User: The target is the sigma subunit of an AP complex, from Bilateria: MPLGRQMQFMLLFSRQGKLRLQKWYVPLSDKEKKKITRELVQTVLARKPKMCSFLEWRDLKIVYKRYASLYFCCAVEDQDNELITLEIIHRYVELLDKYFGSVCELDIIFNFEKAYFILDEFLLGGEVQETSKKNVLKAIEQADLLQETNHCSLYAVPAQKQKLIF

The starting design is an 83-residue minibinder: MEIDLTPEEAELLQKVIEEGHGEVLILYLKMFKEYLEKEEYDKAYAVWRKYRNEYKNSPNAVRLAEIVMVKIIDQLGAFDDRQ

Structure prediction before any mutation:
């Protein structure tokens, strides 16, 4: 299994913490998966936007990156390479974007089976041996440029919620 | 249906109204909601893709449509048991 031992799971979730996709490579009960998901989503979402894409959580290295409205979050073992894991996330986003054309959260929600299929083909040996240092560095630079740049400065506008009714 | 908006999303809504796209957006949101309620997911997705294409030159409108459609999905609980 190409990544079964290295990657333990991948989660896609919204800015509001709603799980959109989950792939597990370790045998865990549904209760354990839900607990891990809840704790990890909460931890990642609590981090400030400028914090690095890596954190340690329990015995795992967590690699995450935000693309538009979705967080891509992978857990790998302590000995695994975080930069390669980040490249895996970037490449998966590139594949989704190629398939859907400017991929957005709605595309993933409505086509979750296709999103899972693309991930499985990509991680089960569908990845071309594109391991050149140049491509990895370019992918990292591209991902940094695509990261959400709306750091919220102090708002002067009154903070009032509105409703859209229809 | 009532959809809560953050202050940033409410500001986006104001821009969409000022651009003259509010009434058409409401029609698309109603169609989207109705197809989701009928579990006609391929048609609901087609509503989004049609709106995105028709308003591709109005990025505020497309962005607001995306935001609200995701909220409709989550508020209705569509796909909660399928992911």
């Amino acid at each position: 299994m190409p990544l079964g031992r290295q990657m333990q799971f991948m989660l896609l979730f919204s800015r509001q913490g709603k799980l959109r996709l989950q792939k597990w490579y370790v045998p865990l009960s549904d209760k354990e998966k839900k607990k891990i998901t809840r704790e990890l989503v909460q931890t990642v979402l609590a981090r400030k936007p400028k914090m690095c894409s890596f954190l340690e959580w329990r015995d795992l290295k967590i690699v995450y990156k935000r693309y538009a409205s979705l967080y891509f979050c992978c857990a790998v073992e302590d000995q695994d390479n975080e930069l390669i894991t980040l490249e895996i996330i970037h490449r998966y986003v590139e594949l989704l974007d190629k398939y859907f054309g400017s991929v957005c959260e709605l595309d993933i929600i409505f086509n979750f089976e296709k999103a899972y299929f693309i991930l499985d083909e990509f991680l089960l040996g569908g990845e071309v041996q594109e391991t050149s240092k140049k491509n990895v560095l370019k992918a990292i630079e591209q991902a940094d440029l695509l990261q959400e740049t709306n750091h919220c400065s102090l708002y002067a506008v009154p903070a009032q919620k509105q409703k859209l009714i229809f | 249906m009532e959809i809560d908006l953050t202050p940033e999303e409410a500001e986006l809504l104001q821009k969409v109204i000022e651009e003259g796209h509010g009434e058409v957006l409401i029609l698309y949101l109603k169609m989207f909601k109705e197809y989701l309620e009928k579990e006609e997911y391929d048609k609901a997705y087609a509503v989004w893709r049609k709106y995105r294409n028709e308003y591709k030159n109005s990025p505020n409108a497309v962005r607001l449509a995306e935001i609200v459609m995701v909220k409709i999905i989550d508020q209705l609980g569509a796909f909660d048991d399928r992911q």

How does it sit?

Model: All structures and outcomes here are predictions, with no binding measurements behind them. The binder's helices 2, 3 and 4 surround target L106, I109 and F110, with polar contacts to target D107 and N111. Its N-terminus runs alongside the target's C-terminal tail, while its own tail lies near target K18, R20 and F112.

User: The first design swaps the binder's W to A at position 48 and V to L at position 70. W48 rests on target C104 and L106, and V70 on E105, L106 and I109. Where does it stand against the parent sequence?

Model: Behind it in predicted binding. A48 only grazes target L106, L70 misses I109, and binder R52 loses its hydrogen bonds to the target backbone. Removing the large ring probably leaves a hollow, though either swap could be responsible.

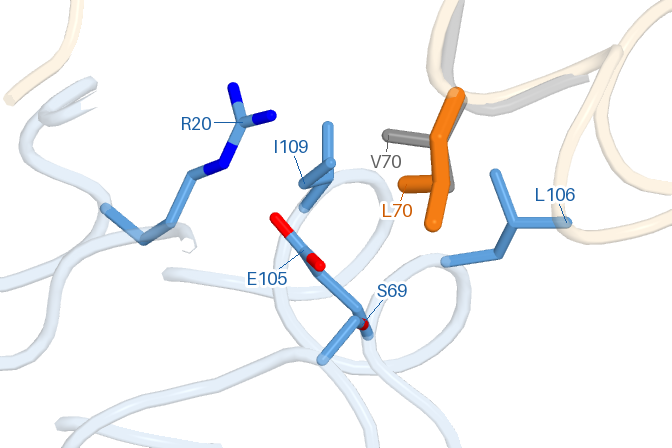
V to L at position 70 near target E105, L106 and I109, with the old side chain gray, the new orange and the target blue. In every panel, a dashed line is a polar contact in that particular model; only those that persist from model to model count as bonds in the text.

User: Take I to V at position 26 and E to L at position 66. I26 touches target L164 and F166, and E66 touches C104 and L106. Improvement or regression?

Model: Neither; it is predicted to perform on par. L66 keeps both neighbors, V26 just brushes target F166, and binder R49 and R52 lose some backbone hydrogen bonding. Gains and losses may cancel.

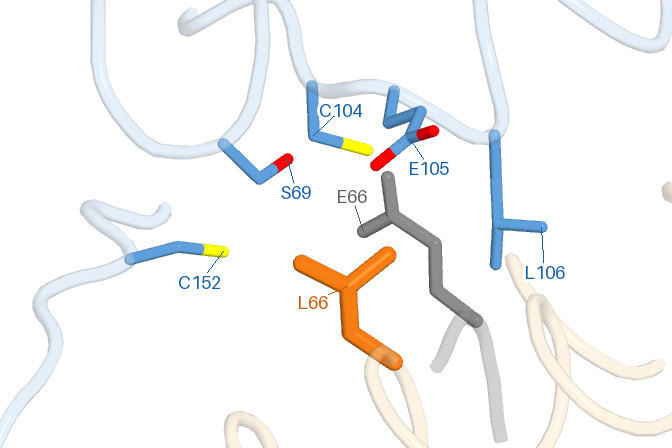
E to L at position 66, beside target C104 and L106.

User: Is binding lost with I to V at position 73 and R to Q at position 82? I73 meets target I109 and F110, and R82 meets F112.

Model: No, it is predicted to be preserved. V73 still reaches target F110 and Q82 reaches F112, so slightly shorter side chains seem tolerable.

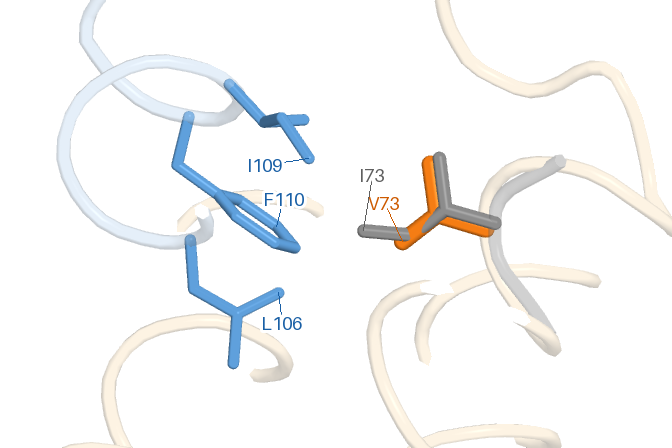
I to V at position 73, with target L106, I109 and F110.

User: Where do E to I at position 66 and R to W at position 82 leave it? The old residues lie against target C104 and L106, and F112, respectively.

Model: Ahead in predicted binding, so this becomes the parent sequence. I66 keeps its neighbors and adds target C152, while W82 lies against F112. Both replace charged side chains with hydrophobic ones beside nonpolar surface, a plausible gain that cannot be assigned to either alone.

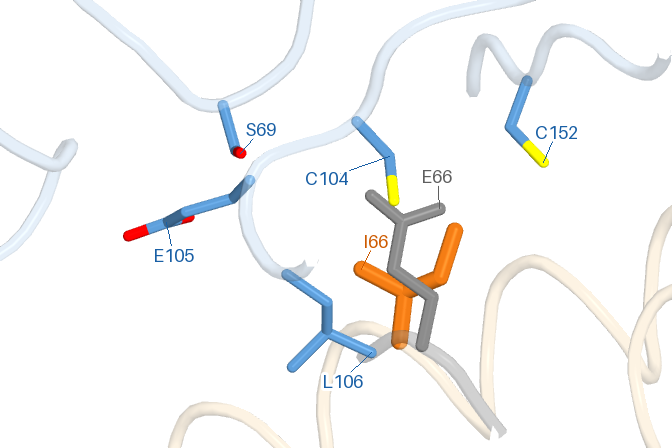
E to I at position 66, among target C104, L106 and C152.

User: In helix 4, V62 grazes target C152 and I67 grazes L154. Is V to G at position 62 with I to M at position 67 an improvement or a regression?

Model: Neither, by prediction. Both lose touch with the target, suggesting those glancing contacts contribute little.

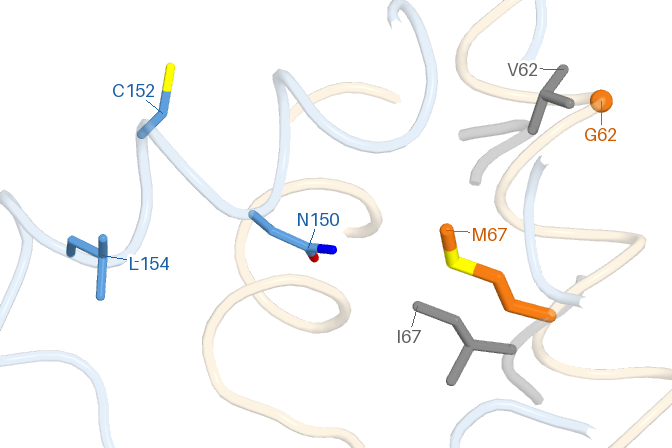
V to G at position 62 and I to M at position 67, near target C152 and L154.

User: Is binding lost with P to E at position 7 and R to K at position 52? P7 lies along target P158 to K161, and R52 now only skims the region around G101.

Model: No, predicted binding holds. E7 merely brushes target V157, while K52 hydrogen-bonds to the backbone of G101 and S102. Lysine can apparently stand in for arginine as a donor.

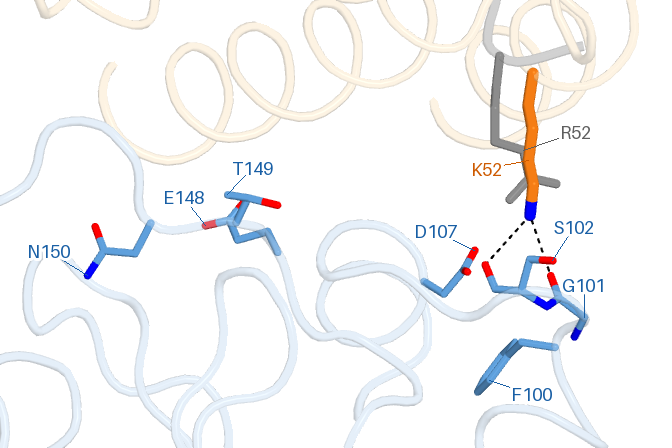
R to K at position 52, beside target G101 and S102.

User: Where does P to E at position 7 stand when paired with E to K at position 11? P7 has those same tail contacts, and E11 touches target V157.

Model: Level with the parent sequence in the prediction. Neither new residue holds a steady contact, so helix 1's grip on the target's tail looks dispensable.

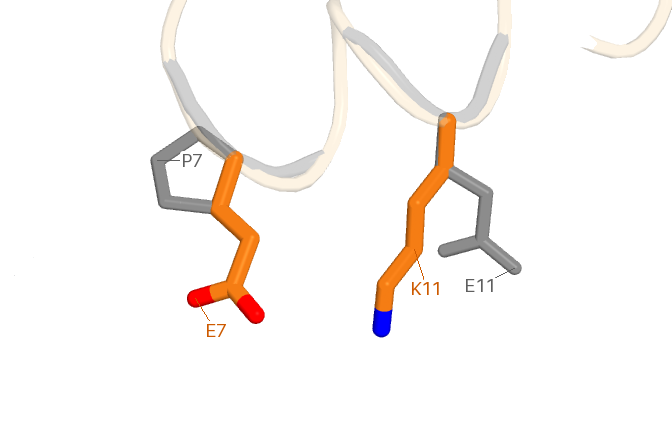
P to E at position 7 and E to K at position 11, with the old binder overlaid on the new pose and no target residue close enough to draw.

User: Next come F to Q at position 79 and W to N at position 82. F79 covers target I109, F110 and F112, and W82 touches F112. Improvement or regression?

Model: A predicted regression. Both polar replacements leave the target, and binder D80 loses its salt bridge to target K18. The aromatic rings probably anchor this loop.

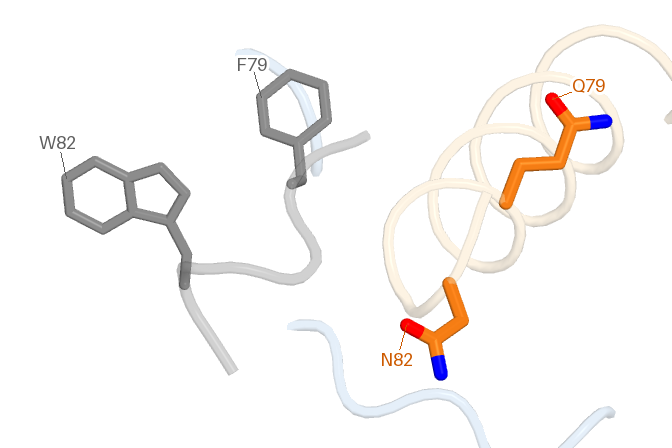
F to Q at position 79 and W to N at position 82, with the old binder overlaid on the new pose and no target residue within drawing range.

User: F32 touches target F110, and R49 forms a salt bridge with D107. Is binding lost with F to V at position 32 and R to L at position 49?

Model: No, it is expected to be preserved. Both contacts disappear, so neither seems essential, perhaps because other binder residues also engage target F110 and D107.

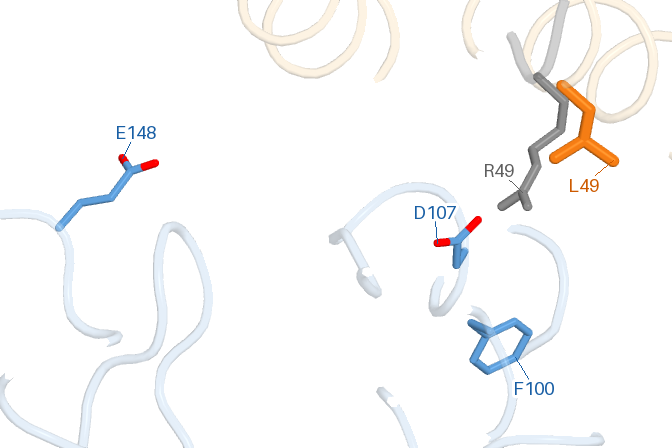
R to L at position 49, near target F100 and D107.

User: Where do I to Y at position 66 and V to I at position 68 put it? I66 contacts target C104, L106 and C152, and V68 contacts L164.

Model: Far behind in predicted binding. I68 keeps its contact, but Y66 retains only target L106. Tyrosine may be too bulky for a site that accepts leucine and isoleucine, although it is not tested alone.

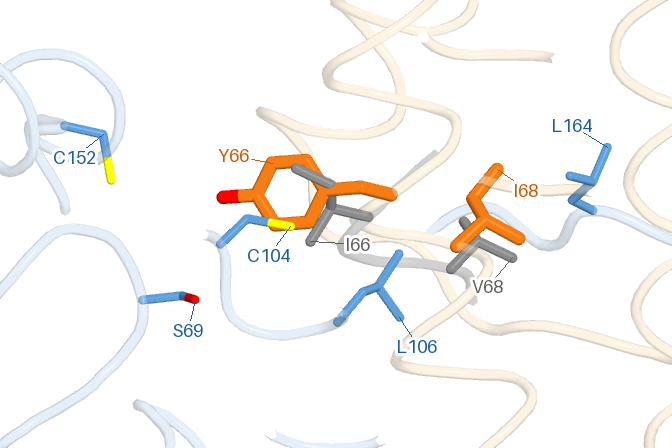
I to Y at position 66 and V to I at position 68, with target C104, L106, C152 and L164.

User: Consider I to Q at position 3 and E to H at position 11. I3 touches target F166 and makes a backbone hydrogen bond with L164; E11 touches V157. Improvement or regression?

Model: A predicted improvement, and the new parent sequence. The pose shifts, neither new residue has a steady target contact, and binder M1 and E2 lose contacts with the target's tail. These losses do not explain the gain.

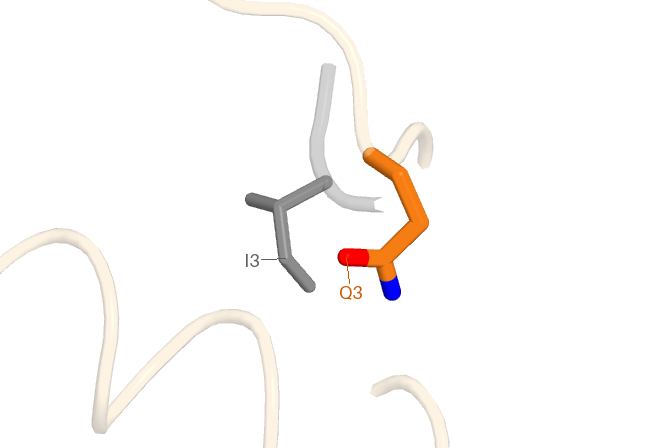
I to Q at position 3, with the old binder overlaid on the new pose and no target residue near enough to show.

User: Is binding lost with Y to N at position 45 and F to P at position 79? Y45 hydrogen-bonds to target D107 and N111 and leans on F110; F79 covers I109, F110 and F112.

Model: Yes, predicted binding declines sharply. N45 still touches target F110 but makes neither hydrogen bond, and P79 loses contact. Asparagine is probably too short, and proline cannot supply the aromatic surface.

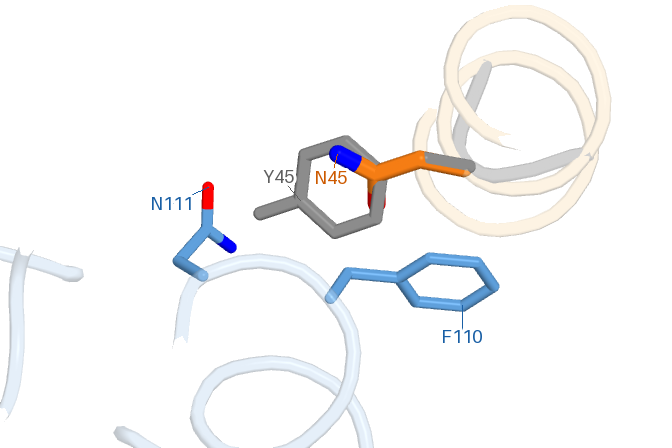
Y to N at position 45 near target F110 and N111, with the old binder overlaid on the new pose.

User: L36 rests against target F110, and Y41 brushes it. Where does L to Y at position 36 with Y to L at position 41 stand?

Model: Behind the parent sequence, as modelled. Both contacts persist, but the pose shifts, parting binder V70 from target I109 and binder F79 from target F112. The larger Y36 may push the binder out of place.

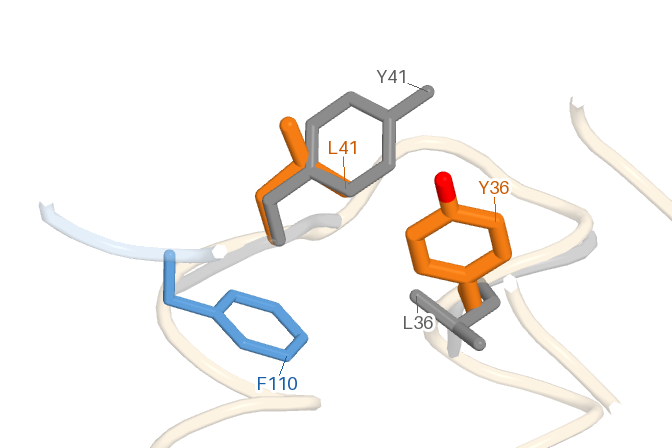
L to Y at position 36 and Y to L at position 41, around target F110.

User: What about Y to I at position 45 and Q to Y at position 83? Y45 bonds to target D107 and N111, while Q83 skims Q22. Improvement or regression?

Model: A predicted regression. In a shifted pose, Y83 reaches target L19 and R20, while I45 keeps only F110. The new contacts apparently cannot offset the missing hydrogen bonds.

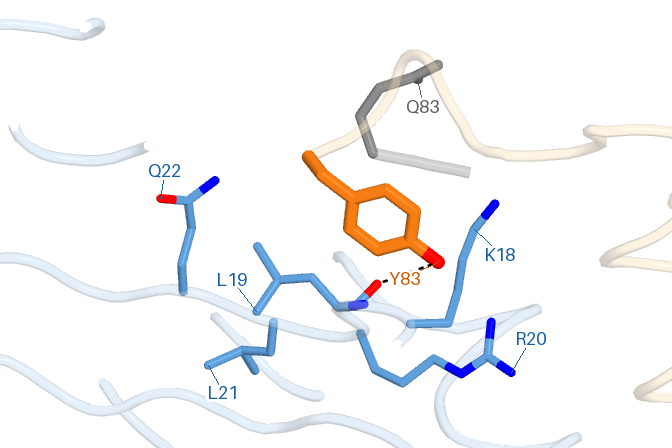
Q to Y at position 83, near target L19, R20 and Q22.

User: Is binding lost with A to L at position 44 and F to L at position 79? A44 sits against target F110, and F79 spans I109, F110 and F112.

Model: Yes, the predicted decline is large. Both leucines touch only target F110, the pose shifts, and binder L36 loses that ring. L44 may crowd the site, L79 may cover too little, or both.

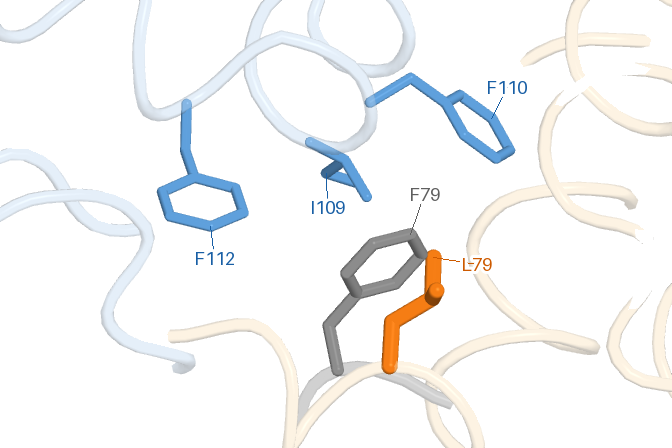
F to L at position 79, with target I109, F110 and F112.

User: Where do F to L at position 32 and N to K at position 53 leave it? F32 touches target F110, and N53 has no steady partner.

Model: Level in predicted binding. L32 grazes target F110 and K53 stays free. As with valine, position 32 seems to tolerate a smaller hydrophobic residue.

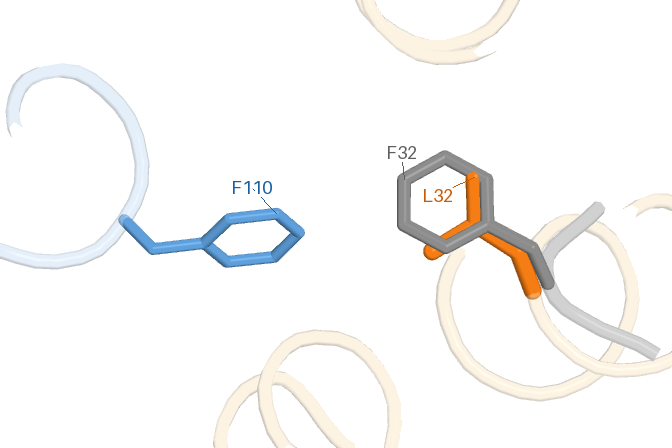
F to L at position 32, beside target F110.

User: Take Y to R at position 45 and R to Y at position 52. Y45 bonds to target D107 and N111, and R52 to the G101 backbone. Improvement or regression?

Model: A large predicted regression. R45 touches target F110 but forms no salt bridge with D107, and Y52 makes no steady contact. Both groups can donate hydrogen bonds, but their geometry probably does not fit.

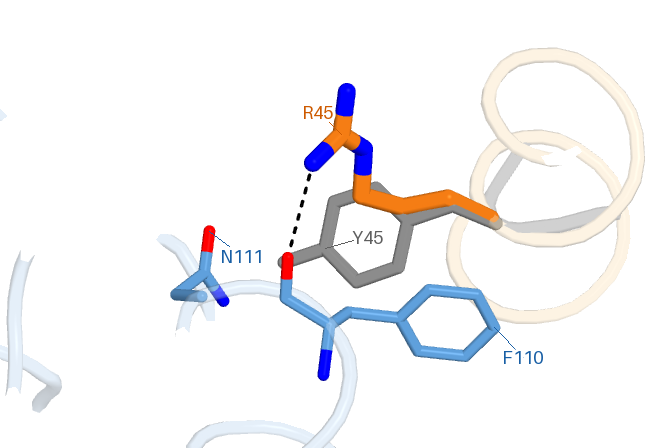
Y to R at position 45 near target F110 and N111, with the old binder overlaid on the new pose.

User: Is binding lost with F to W at position 32 and Y to F at position 45? Both old residues touch target F110, and Y45 also bonds to D107 and N111.

Model: Yes, predicted binding declines. Both rings still meet target F110, but F45 lacks the hydroxyl and its hydrogen bonds. That loss is shared by every replacement at position 45, though the bulkier W32 may contribute.

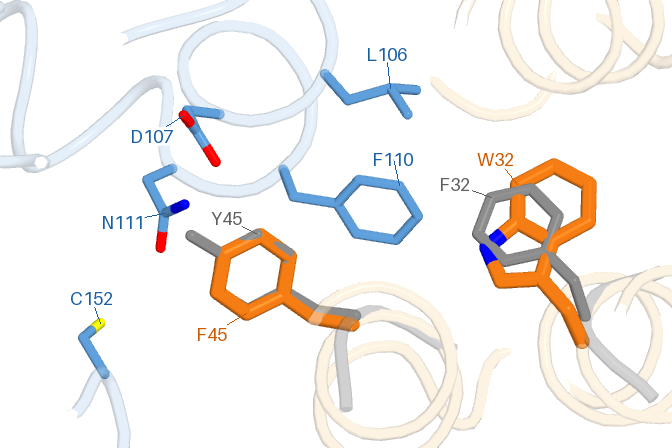
Y to F at position 45 and F to W at position 32, near target D107, F110 and N111.

User: Which design is best overall?

Model: The one carrying I to Q at position 3, E to H at position 11, E to I at position 66 and R to W at position 82. It is predicted to bind far better than the start, with a confidently modelled interface in which W82 now lies against target R20, L21 and Y116.

Its sequence is: MEQDLTPEEAHLLQKVIEEGHGEVLILYLKMFKEYLEKEEYDKAYAVWRKYRNEYKNSPNAVRLAIIVMVKIIDQLGAFDDWQ

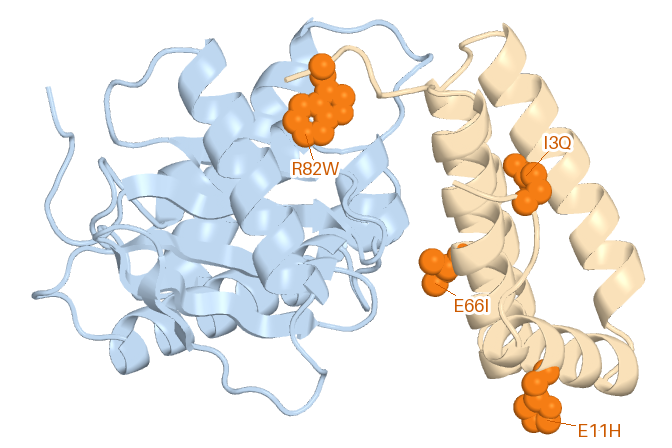
The final complex, with the target pale blue, the binder pale orange and the changed side chains as orange spheres.

User: What does this target want from a binder?

Model: The predictions favor hydrophobic cover from target C104 and L106 through I109, F110 and F112. That means a large ring at binder position 48, a moderate aliphatic residue at 66, valine at 70, and aromatics at 79 and probably 82. They favor tyrosine at 45, whose hydroxyl reaches target D107 and N111, and arginine or lysine at 52 for the backbone near G101. Binder D74 and D80 add salt bridges to target R20 and K18, though neither is swapped.

Contacts with the target's tail appear dispensable. The predictions disfavor added bulk at binder positions 36 and 44, tyrosine at 66, and replacing Y45, W48 or F79. Since all swaps come in pairs, these preferences remain inferences, best supported at positions 45 and 79.